The target is a lytic transglycosylase from Halieaceae.

Target sequence: MRWLGACLLSLATSAAQADRSHFDAVAAYVGVPPDILYAMALAESGRVDGGQFAPWPWTLNIAGEAHYYPDRASLFAALMAALQAQELRIDVGPLQLNWYWQFERIPSPWRLTDPVVNTKLGAVFLKEQFREGEDWWLAVGRYHRPRDATAQDRAIREAYRTRVQHLHDQYVAPAAKPSARAMPEVADAR

Starting binder: MSEMEEFLEEFEDRMDELYREFKKKFAEALESGDPEPPEEILKKFIEEMRKMAQEFEKIAKKEEV

Structure prediction before any mutation:
Amino acid sequence: MRWLGACLLSLATSAAQADRSHFDAVAAYVGVPPDILYAMALAESGRVDGGQFAPWPWTLNIAGEAHYYPDRASLFAALMAALQAQELRIDVGPLQLNWYWQFERIPSPWRLTDPVVNTKLGAVFLKEQFREGEDWWLAVGRYHRPRDATAQDRAIREAYRTRVQHLHDQYVAPAAKPSARAMPEVADAR
Amino acid sequence: MSEMEEFLEEFEDRMDELYREFKKKFAEALESGDPEPPEEILKKFIEEMRKMAQEFEKIAKKEEV
Repeated sequence: MRWLGACLLSLATSAAQADRSHFDAVAAYVGVPPDILYAMALAESGRVDGGQFAPWPWTLNIAGEAHYYPDRASLFAALMAALQAQELRIDVGPLQLNWYWQFERIPSPWRLTDPVVNTKLGAVFLKEQFREGEDWWLAVGRYHRPRDATAQDRAIREAYRTRVQHLHDQYVAPAAKPSARAMPEVADAR
Repeated sequence: MSEMEEFLEEFEDRMDELYREFKKKFAEALESGDPEPPEEILKKFIEEMRKMAQEFEKIAKKEEV
């Protein structure tokens, strides 16, 4: 019965106040863990708005500085301005996809600003980092830094993974929650 | 199909086409450096996308009312 109180409650995600419907649907379609994908969105584009911490779809990072826009059109105009200034360090949307590194796979800069399209591309990239038999948290680290040439690469991966896992445990799947899957008749017998 | 849905479909298709054309020209310029510098190809692409974004903004403001 010990696992009922601790382990199963870490998977409870339905209590989030933010609209998670597109994140969960995309995660199911692509085949990635929905709680991890949402925690990544919190790490990438999370902001407090109206007292709630949630991914902000109209987010642009320009050369390491985060900018939050009121709507998609404003986000797109800012993206075009940053490209005109020839800045290559541009991350877009809920999953903060880097325009330069994702150049070949994005359908267009406009579609990259669609939260569903952005989330799907991020989920696909996360799944590509997953290796059979490994912990999904290793894939999270690779999502941020796929290269593994130096100790610095590994440190950057670890810092990102740790941040996402912290947000996951704090905001997405906190401990000590009941779960429908934790029925007594399936408890571990010893 | 609503008038807004038709606008969005055409807008997205045109954006996709512009981006495909840009990617092709940009790759050619990086390989050969001819006929235009990559910087000019990017600048022209961004101007086209900016014009499209302004059209979208006008439609979005109209729908707010």

Every structure and outcome here is a computed prediction, and no binding has been measured.

## Lys23 and Ile46

What happens if the binder has asparagine in place of Lys23 and valine in place of Ile46? Predicted affinity is lower, so the starting design remains the parent, the best so far. There, Lys23 on the first helix rests against the target's Phe103, while Ile46 on the second meets the target's Met80, Leu83 and Gln84. Shorter side chains may reach these surfaces less well, but the variant cannot be placed reliably enough to tell.

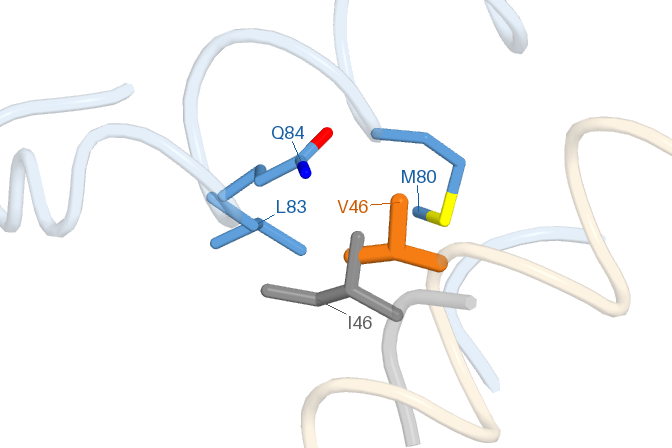
Valine in place of Ile46, overlaid on the parent's pose near Met80, Leu83 and Gln84, with the old side chain gray, the new one orange and target residues blue. Throughout, dashed lines are the polar contacts of just the one model drawn; a bond that most other predictions lack is treated as absent in the text.

## Asp13, Tyr19 and Leu30

How about lysine in place of Asp13, serine in place of Tyr19 and methionine in place of Leu30? Together they are expected to hurt. Of the original residues, only Tyr19 steadily touches the target, lying against Phe103 and the stretch from Ile106 to Pro109 and hydrogen bonding to the Phe103 backbone. It is tempting to blame the lost ring, but with three replacements and no dependable bound structure, we cannot.

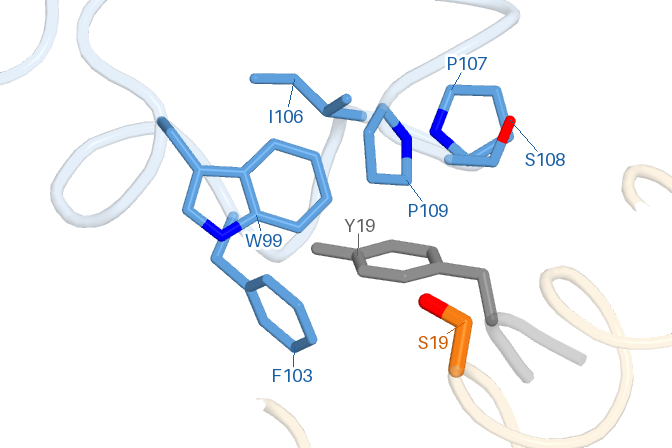
Serine in place of Tyr19, with the target's Trp99, Phe103 and Ile106 through Pro109.

## Asp16, Met49 and Arg50

What follows from asparagine in place of Asp16, threonine in place of Met49 and glycine in place of Arg50? This variant has lower predicted affinity. The parent's Asp16 forms a salt bridge with the target's Arg111 and a hydrogen bond with its Ser108, while Met49 touches the target's Phe76, Met80 and Pro109. Asparagine lacks the charge for that bridge, and glycine tends to loosen helices. Either might matter, though the new contacts are uncertain.

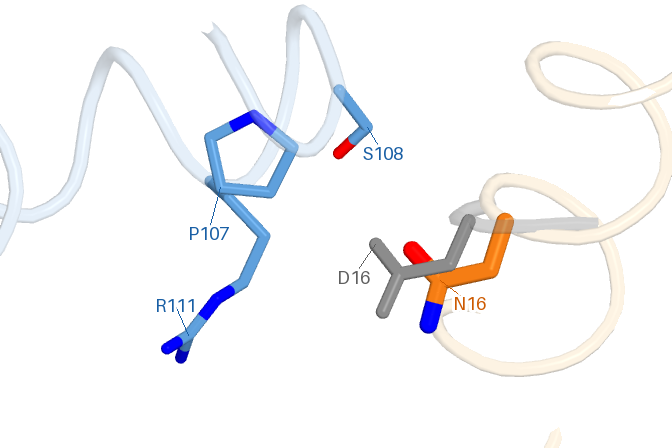
Asparagine in place of Asp16, beside the target's Pro107, Ser108 and Arg111.

## Lys23 and Glu39

What would you expect from isoleucine in place of Lys23 and aspartate in place of Glu39? Predicted affinity drops below the parent's. Lys23 leans on the target's Phe103, whereas Glu39 has no lasting contact. Aspartate suits a helix less well than glutamate, so a cost away from the interface is possible, but no trustworthy pose emerges to explain the result.

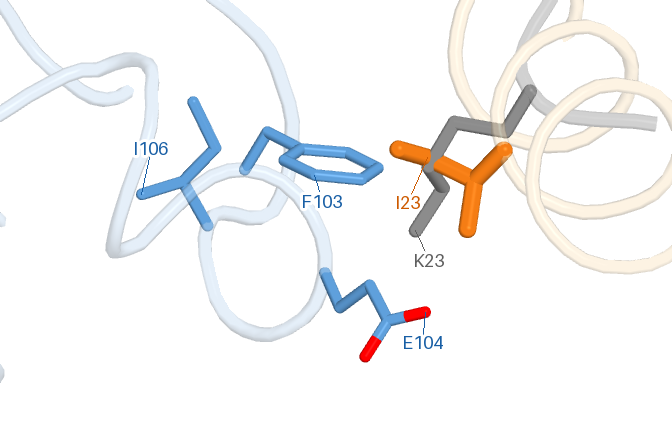
Isoleucine in place of Lys23, near the target's Phe103, Glu104 and Ile106.

## Phe45 and Met49

How does the second helix fare with tyrosine in place of Phe45 and asparagine in place of Met49? The pair is expected to hurt. Both original residues touch the target's Pro109, and Met49 also reaches its Phe76 and Met80. These particular polar groups may find no partners on that greasy patch, although the variant's position is too uncertain to check.

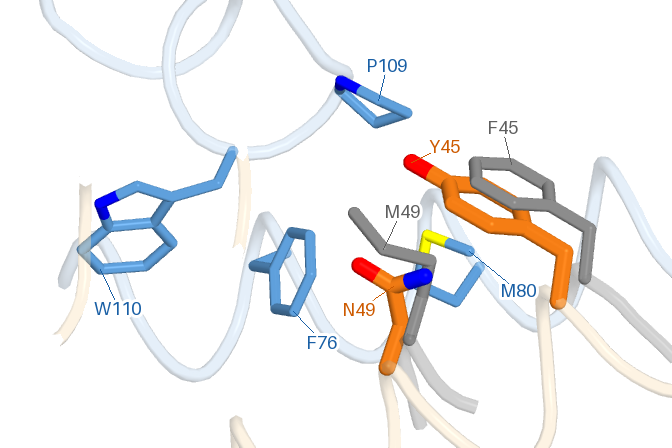
Asparagine in place of Met49 and tyrosine in place of Phe45, with the target's Phe76, Met80, Pro109 and Trp110.

## Asp16, Tyr19 and Lys23

And the first helix, with arginine in place of Asp16, leucine in place of Tyr19 and methionine in place of Lys23? Predicted affinity is lower, and no reliable complex emerges. Arginine puts a positive charge where Asp16 pairs with the target's Arg111, making repulsion plausible. Leucine also cannot make tyrosine's hydrogen bond to the target's Phe103 backbone, and the effects cannot be separated.

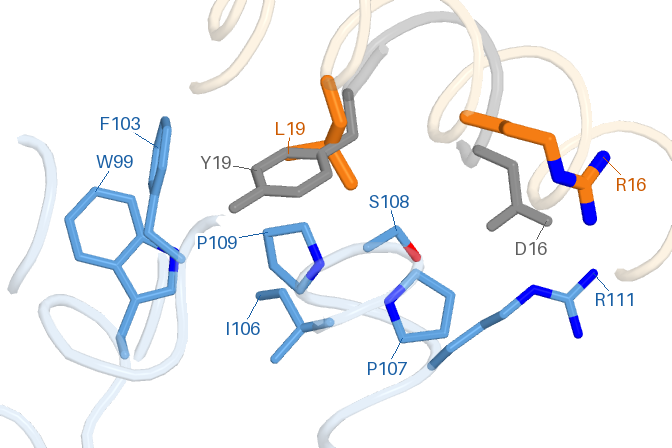
Leucine in place of Tyr19 and arginine in place of Asp16, overlaid on the parent's pose near target residues including Phe103, Ser108 and Arg111.

## Phe22 and Arg50

Where do valine in place of Phe22 and glutamate in place of Arg50 take us? To lower predicted affinity, so the starting design is still the parent. Its Phe22 sits against the target's Phe103, while Arg50 only grazes the target's Met80. Valine may be too small to stand in for the ring, but without a credible pose, the charge reversal also remains a suspect.

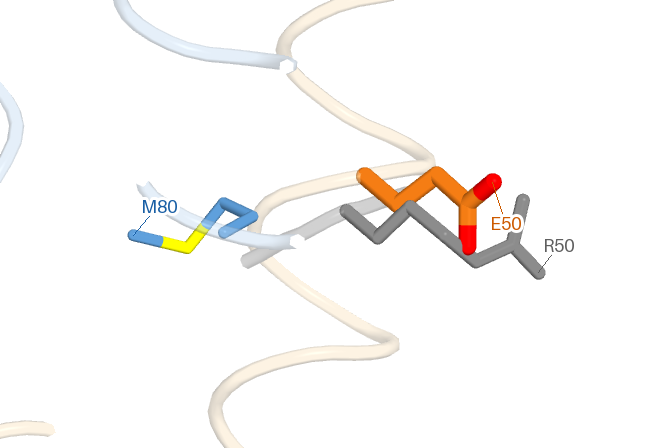
Glutamate in place of Arg50, overlaid on the parent's pose beside the target's Met80.

## Lys23 and Glu57

What about threonine in place of Lys23 and leucine in place of Glu57? Predicted affinity is essentially unchanged, and the parent stays. Threonine keeps the contact with the target's Phe103, while leucine trades contact with the target's Ala73 for a light touch on Ala77. The binder shifts, bringing its Phe11 onto the target's Phe76 and its Phe26 onto Phe103, which its Phe22 leaves. Such gains and losses may roughly cancel.

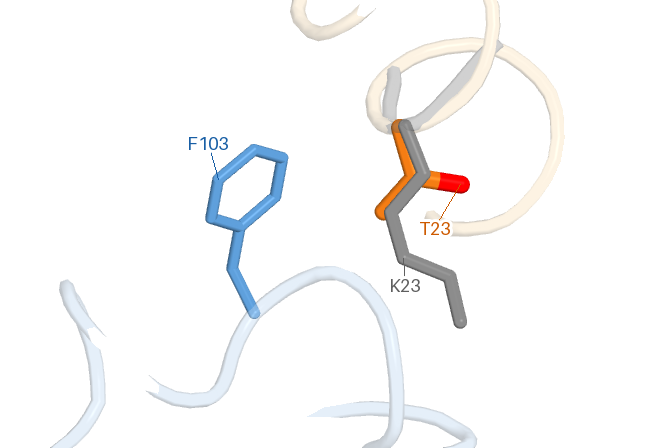
Threonine in place of Lys23 beside the target's Phe103, with the parent overlaid on the new pose.

## Tyr19 and Glu57

What if serine in place of Tyr19 accompanies leucine in place of Glu57? Predicted affinity is higher, and this variant becomes the parent. Of tyrosine's broad footprint on the target, serine keeps only Ser108, while leucine settles against the target's Ala77. The binder shifts: its Phe11 gains the target's Phe76, and its Met15 moves from the target's Phe76 and Trp110 to Ser108 and Pro109.

Both replacements have appeared in variants that brought no improvement, so their value seems to depend on their company, perhaps through the way the binder sits.

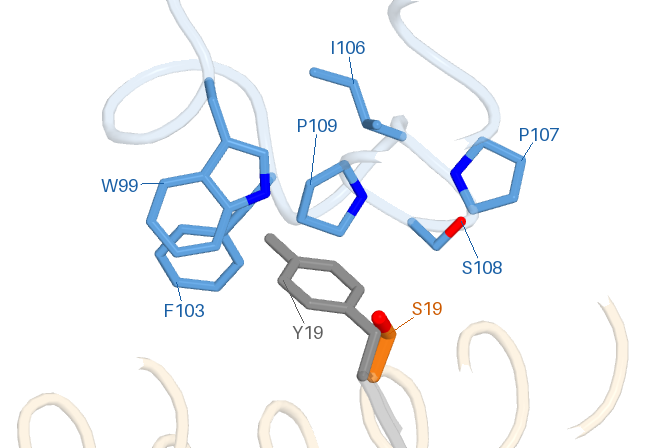
Serine in place of Tyr19, among the target's Trp99, Phe103 and Ile106 through Pro109.

## Phe11, Phe22 and Ile46

What does leucine do in place of each of Phe11, Phe22 and Ile46? The combination is expected to hurt. In the new parent, Phe11 touches the target's Phe76 and Trp110, Phe22 touches its Trp99 and Phe103, and Ile46 just brushes its Leu83. Leucine is hydrophobic but lacks a broad, flat face, which these aromatic patches may prefer. The variant yields no dependable pose to confirm this.

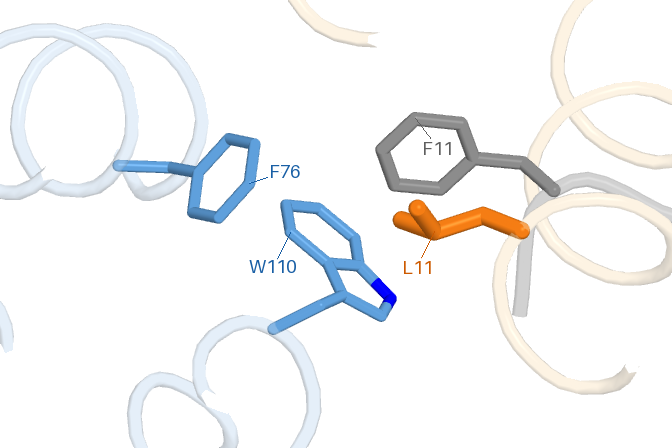
Leucine in place of Phe11, overlaid on the parent's pose by the target's Phe76 and Trp110.

## Met15, Met49 and Arg50

How would you rate glutamine in place of Met15, serine in place of Met49 and alanine in place of Arg50? They are expected to help greatly, and all three pass into the new parent. Where Met15 touches the target's Ser108 and Pro109, Gln15 lies against Phe76, Ser108 and Trp110 and hydrogen bonds to the Trp110 backbone. Glutamine offers similar reach with an amide at the tip.

Ser49 keeps the target's Met80 but gives up Leu83 and Pro109, and Ala50 only skims the target's Gln84, where arginine rested. The binder's Ala53 gains the target's Ala77, while its Leu57 moves to Ala73. The new hydrogen bond and a less bulky second helix may both contribute, but neither is tested alone.

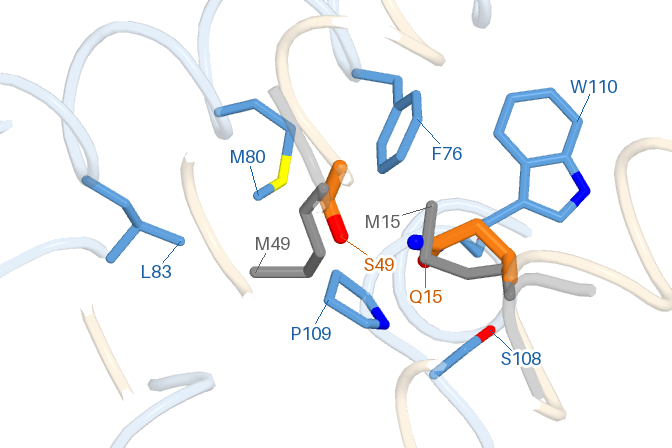
Glutamine in place of Met15 and serine in place of Met49, with target residues including Phe76, Met80, Ser108 and Trp110.

## Phe26 and Glu47

What comes of histidine in place of Phe26 and aspartate in place of Glu47? Predicted affinity is far lower. Histidine still touches the target's Phe103 and even adds a hydrogen bond to its Glu104, while aspartate loses a faint contact with its Gln84. However, the binder's Phe22 and Leu42 both leave the target's Trp99. An added hydrogen bond may be poor compensation for disturbed hydrophobic packing.

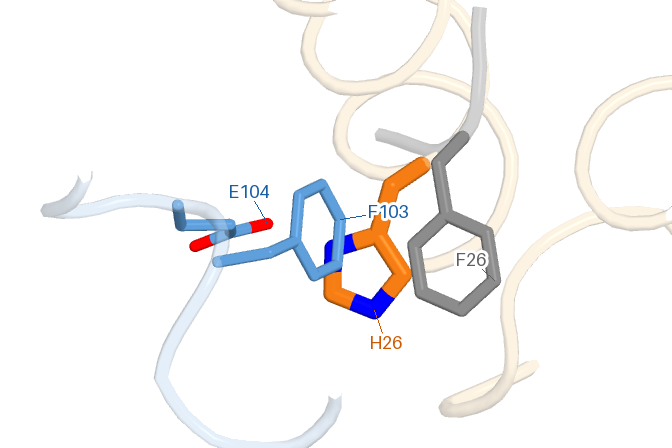
Histidine in place of Phe26 near the target's Phe103 and Glu104, with the parent overlaid on the new pose.

## Lys23, Phe56 and Ala60

What changes with leucine in place of Lys23, leucine in place of Phe56 and valine in place of Ala60? Predicted affinity holds about level, so the parent is kept. Leu56 preserves contact with the target's Ala73 and Trp110, and Val60 meets Ala73 more fully. Leu23 still touches the target's Phe103 but loses lysine's hydrogen bonds to the Phe103 and Ile106 backbone, and the binder's Asp16 loses its bond to the target's Ser108. Added packing may offset these losses.

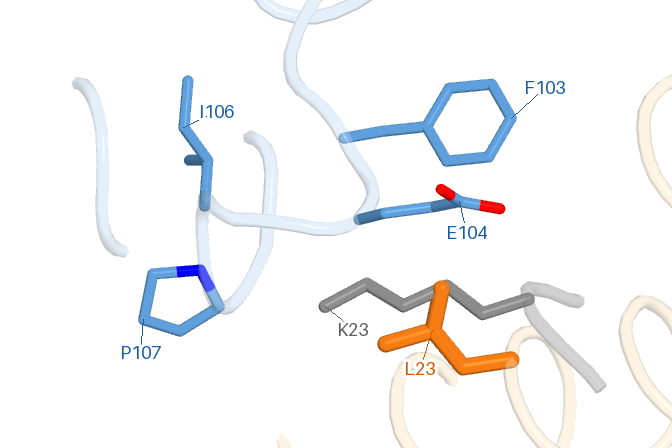
Leucine in place of Lys23, with the target's Phe103, Glu104, Ile106 and Pro107.

## Glu10, Ser19 and Ala50

How do serine in place of Glu10, threonine in place of Ser19 and valine in place of Ala50 compare? They are expected to hurt. Position 10 has no steady contact either way, and Val50 touches the target's Met80 and Gln84 more fully. Threonine lies against the target's Pro107 and Ser108 but lacks the hydrogen bond that this parent's Ser19 makes to the Pro107 backbone. The binder's Phe22 and Leu42 also leave the target's Trp99, so the extra bulk may disturb the fit.

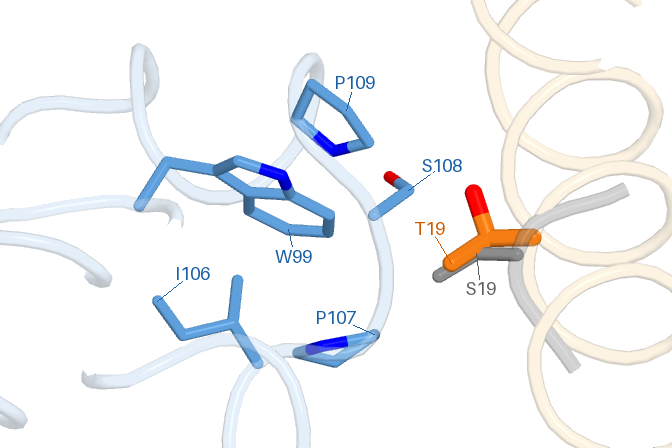
Threonine in place of Ser19, near the target's Trp99 and Ile106 through Pro109.

## Phe26 and Leu42

What if histidine in place of Phe26 is paired with methionine in place of Leu42? The result is much lower predicted affinity. The binder adopts a different pose, with histidine off the target's Phe103 and only grazing Glu104, and position 42 exchanging the target's Trp99 for Tyr100 and Phe103. Both variants with His26 fare badly, suggesting that phenylalanine suits this site, though neither isolates it.

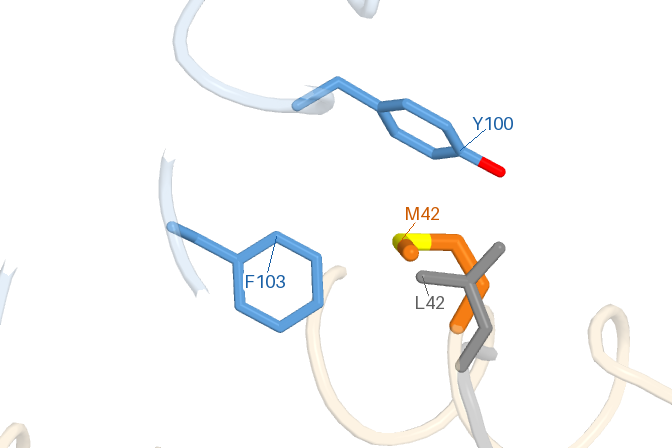
Methionine in place of Leu42 by the target's Tyr100 and Phe103, with the parent overlaid on the new pose.

## Leu42 and Lys58

And methionine in place of Leu42 with glutamate in place of Lys58? This pair is expected to hurt badly. Methionine again meets the target's Tyr100 and Phe103 instead of Trp99, and the binder's Gln15 loses its hydrogen bond to the target's Trp110 backbone. Position 58 has no steady contact before or after, making methionine the likelier cause, although the charge reversal could contribute.

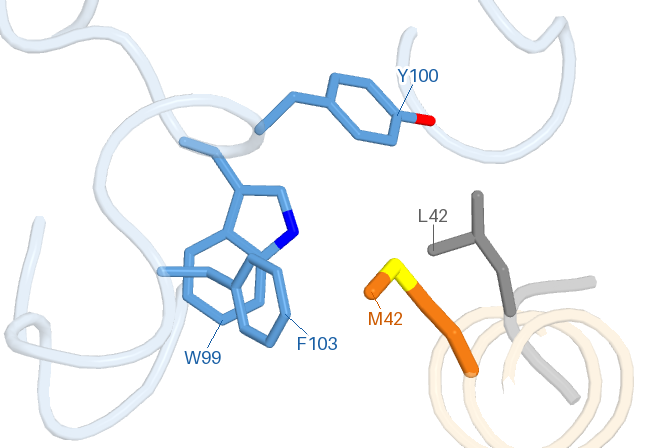
Methionine in place of Leu42, with the target's Trp99, Tyr100 and Phe103.

## What this target wants

The best design carries Gln15, Ser19, Ser49, Ala50 and Leu57. Its predicted affinity is far higher than the starting binder's, and its interface is modelled with confidence.

Final binder: MSEMEEFLEEFEDRQDELSREFKKKFAEALESGDPEPPEEILKKFIEESAKMAQEFLKIAKKEEV

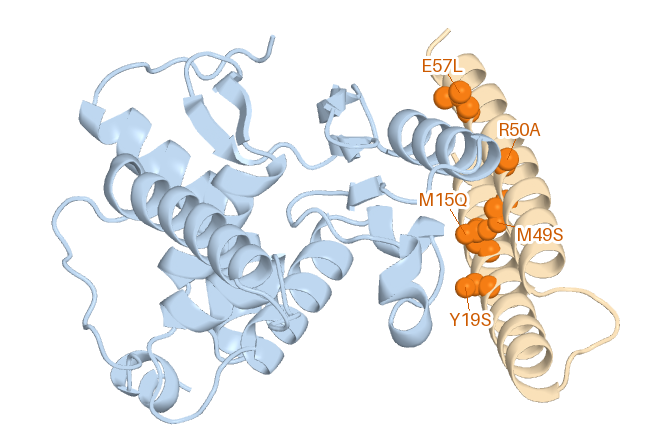
The final complex, with the target pale blue, the binder pale orange and side chains that differ from the start as orange spheres.

The predictions favor hydrophobic cover for two aromatic patches. The binder's Phe11 meets the target's Phe76 and Trp110, with its Leu8 and Phe56 also on Trp110, while its Phe22, Phe26, Leu42 and Phe45 gather around the target's Trp99 and Phe103.

Between these patches, they favor polar side chains that reach the target's backbone: Gln15 to Trp110, a small Ser19 to Pro107, and the apparently more replaceable Lys23 to Phe103 and Ile106. The binder's acidic Glu12 and Asp16 pair with the target's Arg111. Facing the target's helix from Ala73 to Gln84, they favor small residues at binder positions 49, 50 and 53, flanked by the hydrophobic Ile46 and Leu57.

The predictions disfavor variants that remove the binder's negative charge at 16, lose the rings at 11 and 22, enlarge Ser19 and Ala50 together, or put histidine at 26 or methionine at 42. Since every replacement comes with others, these are preferences among combinations, and a residue that disappoints in one may serve well in another.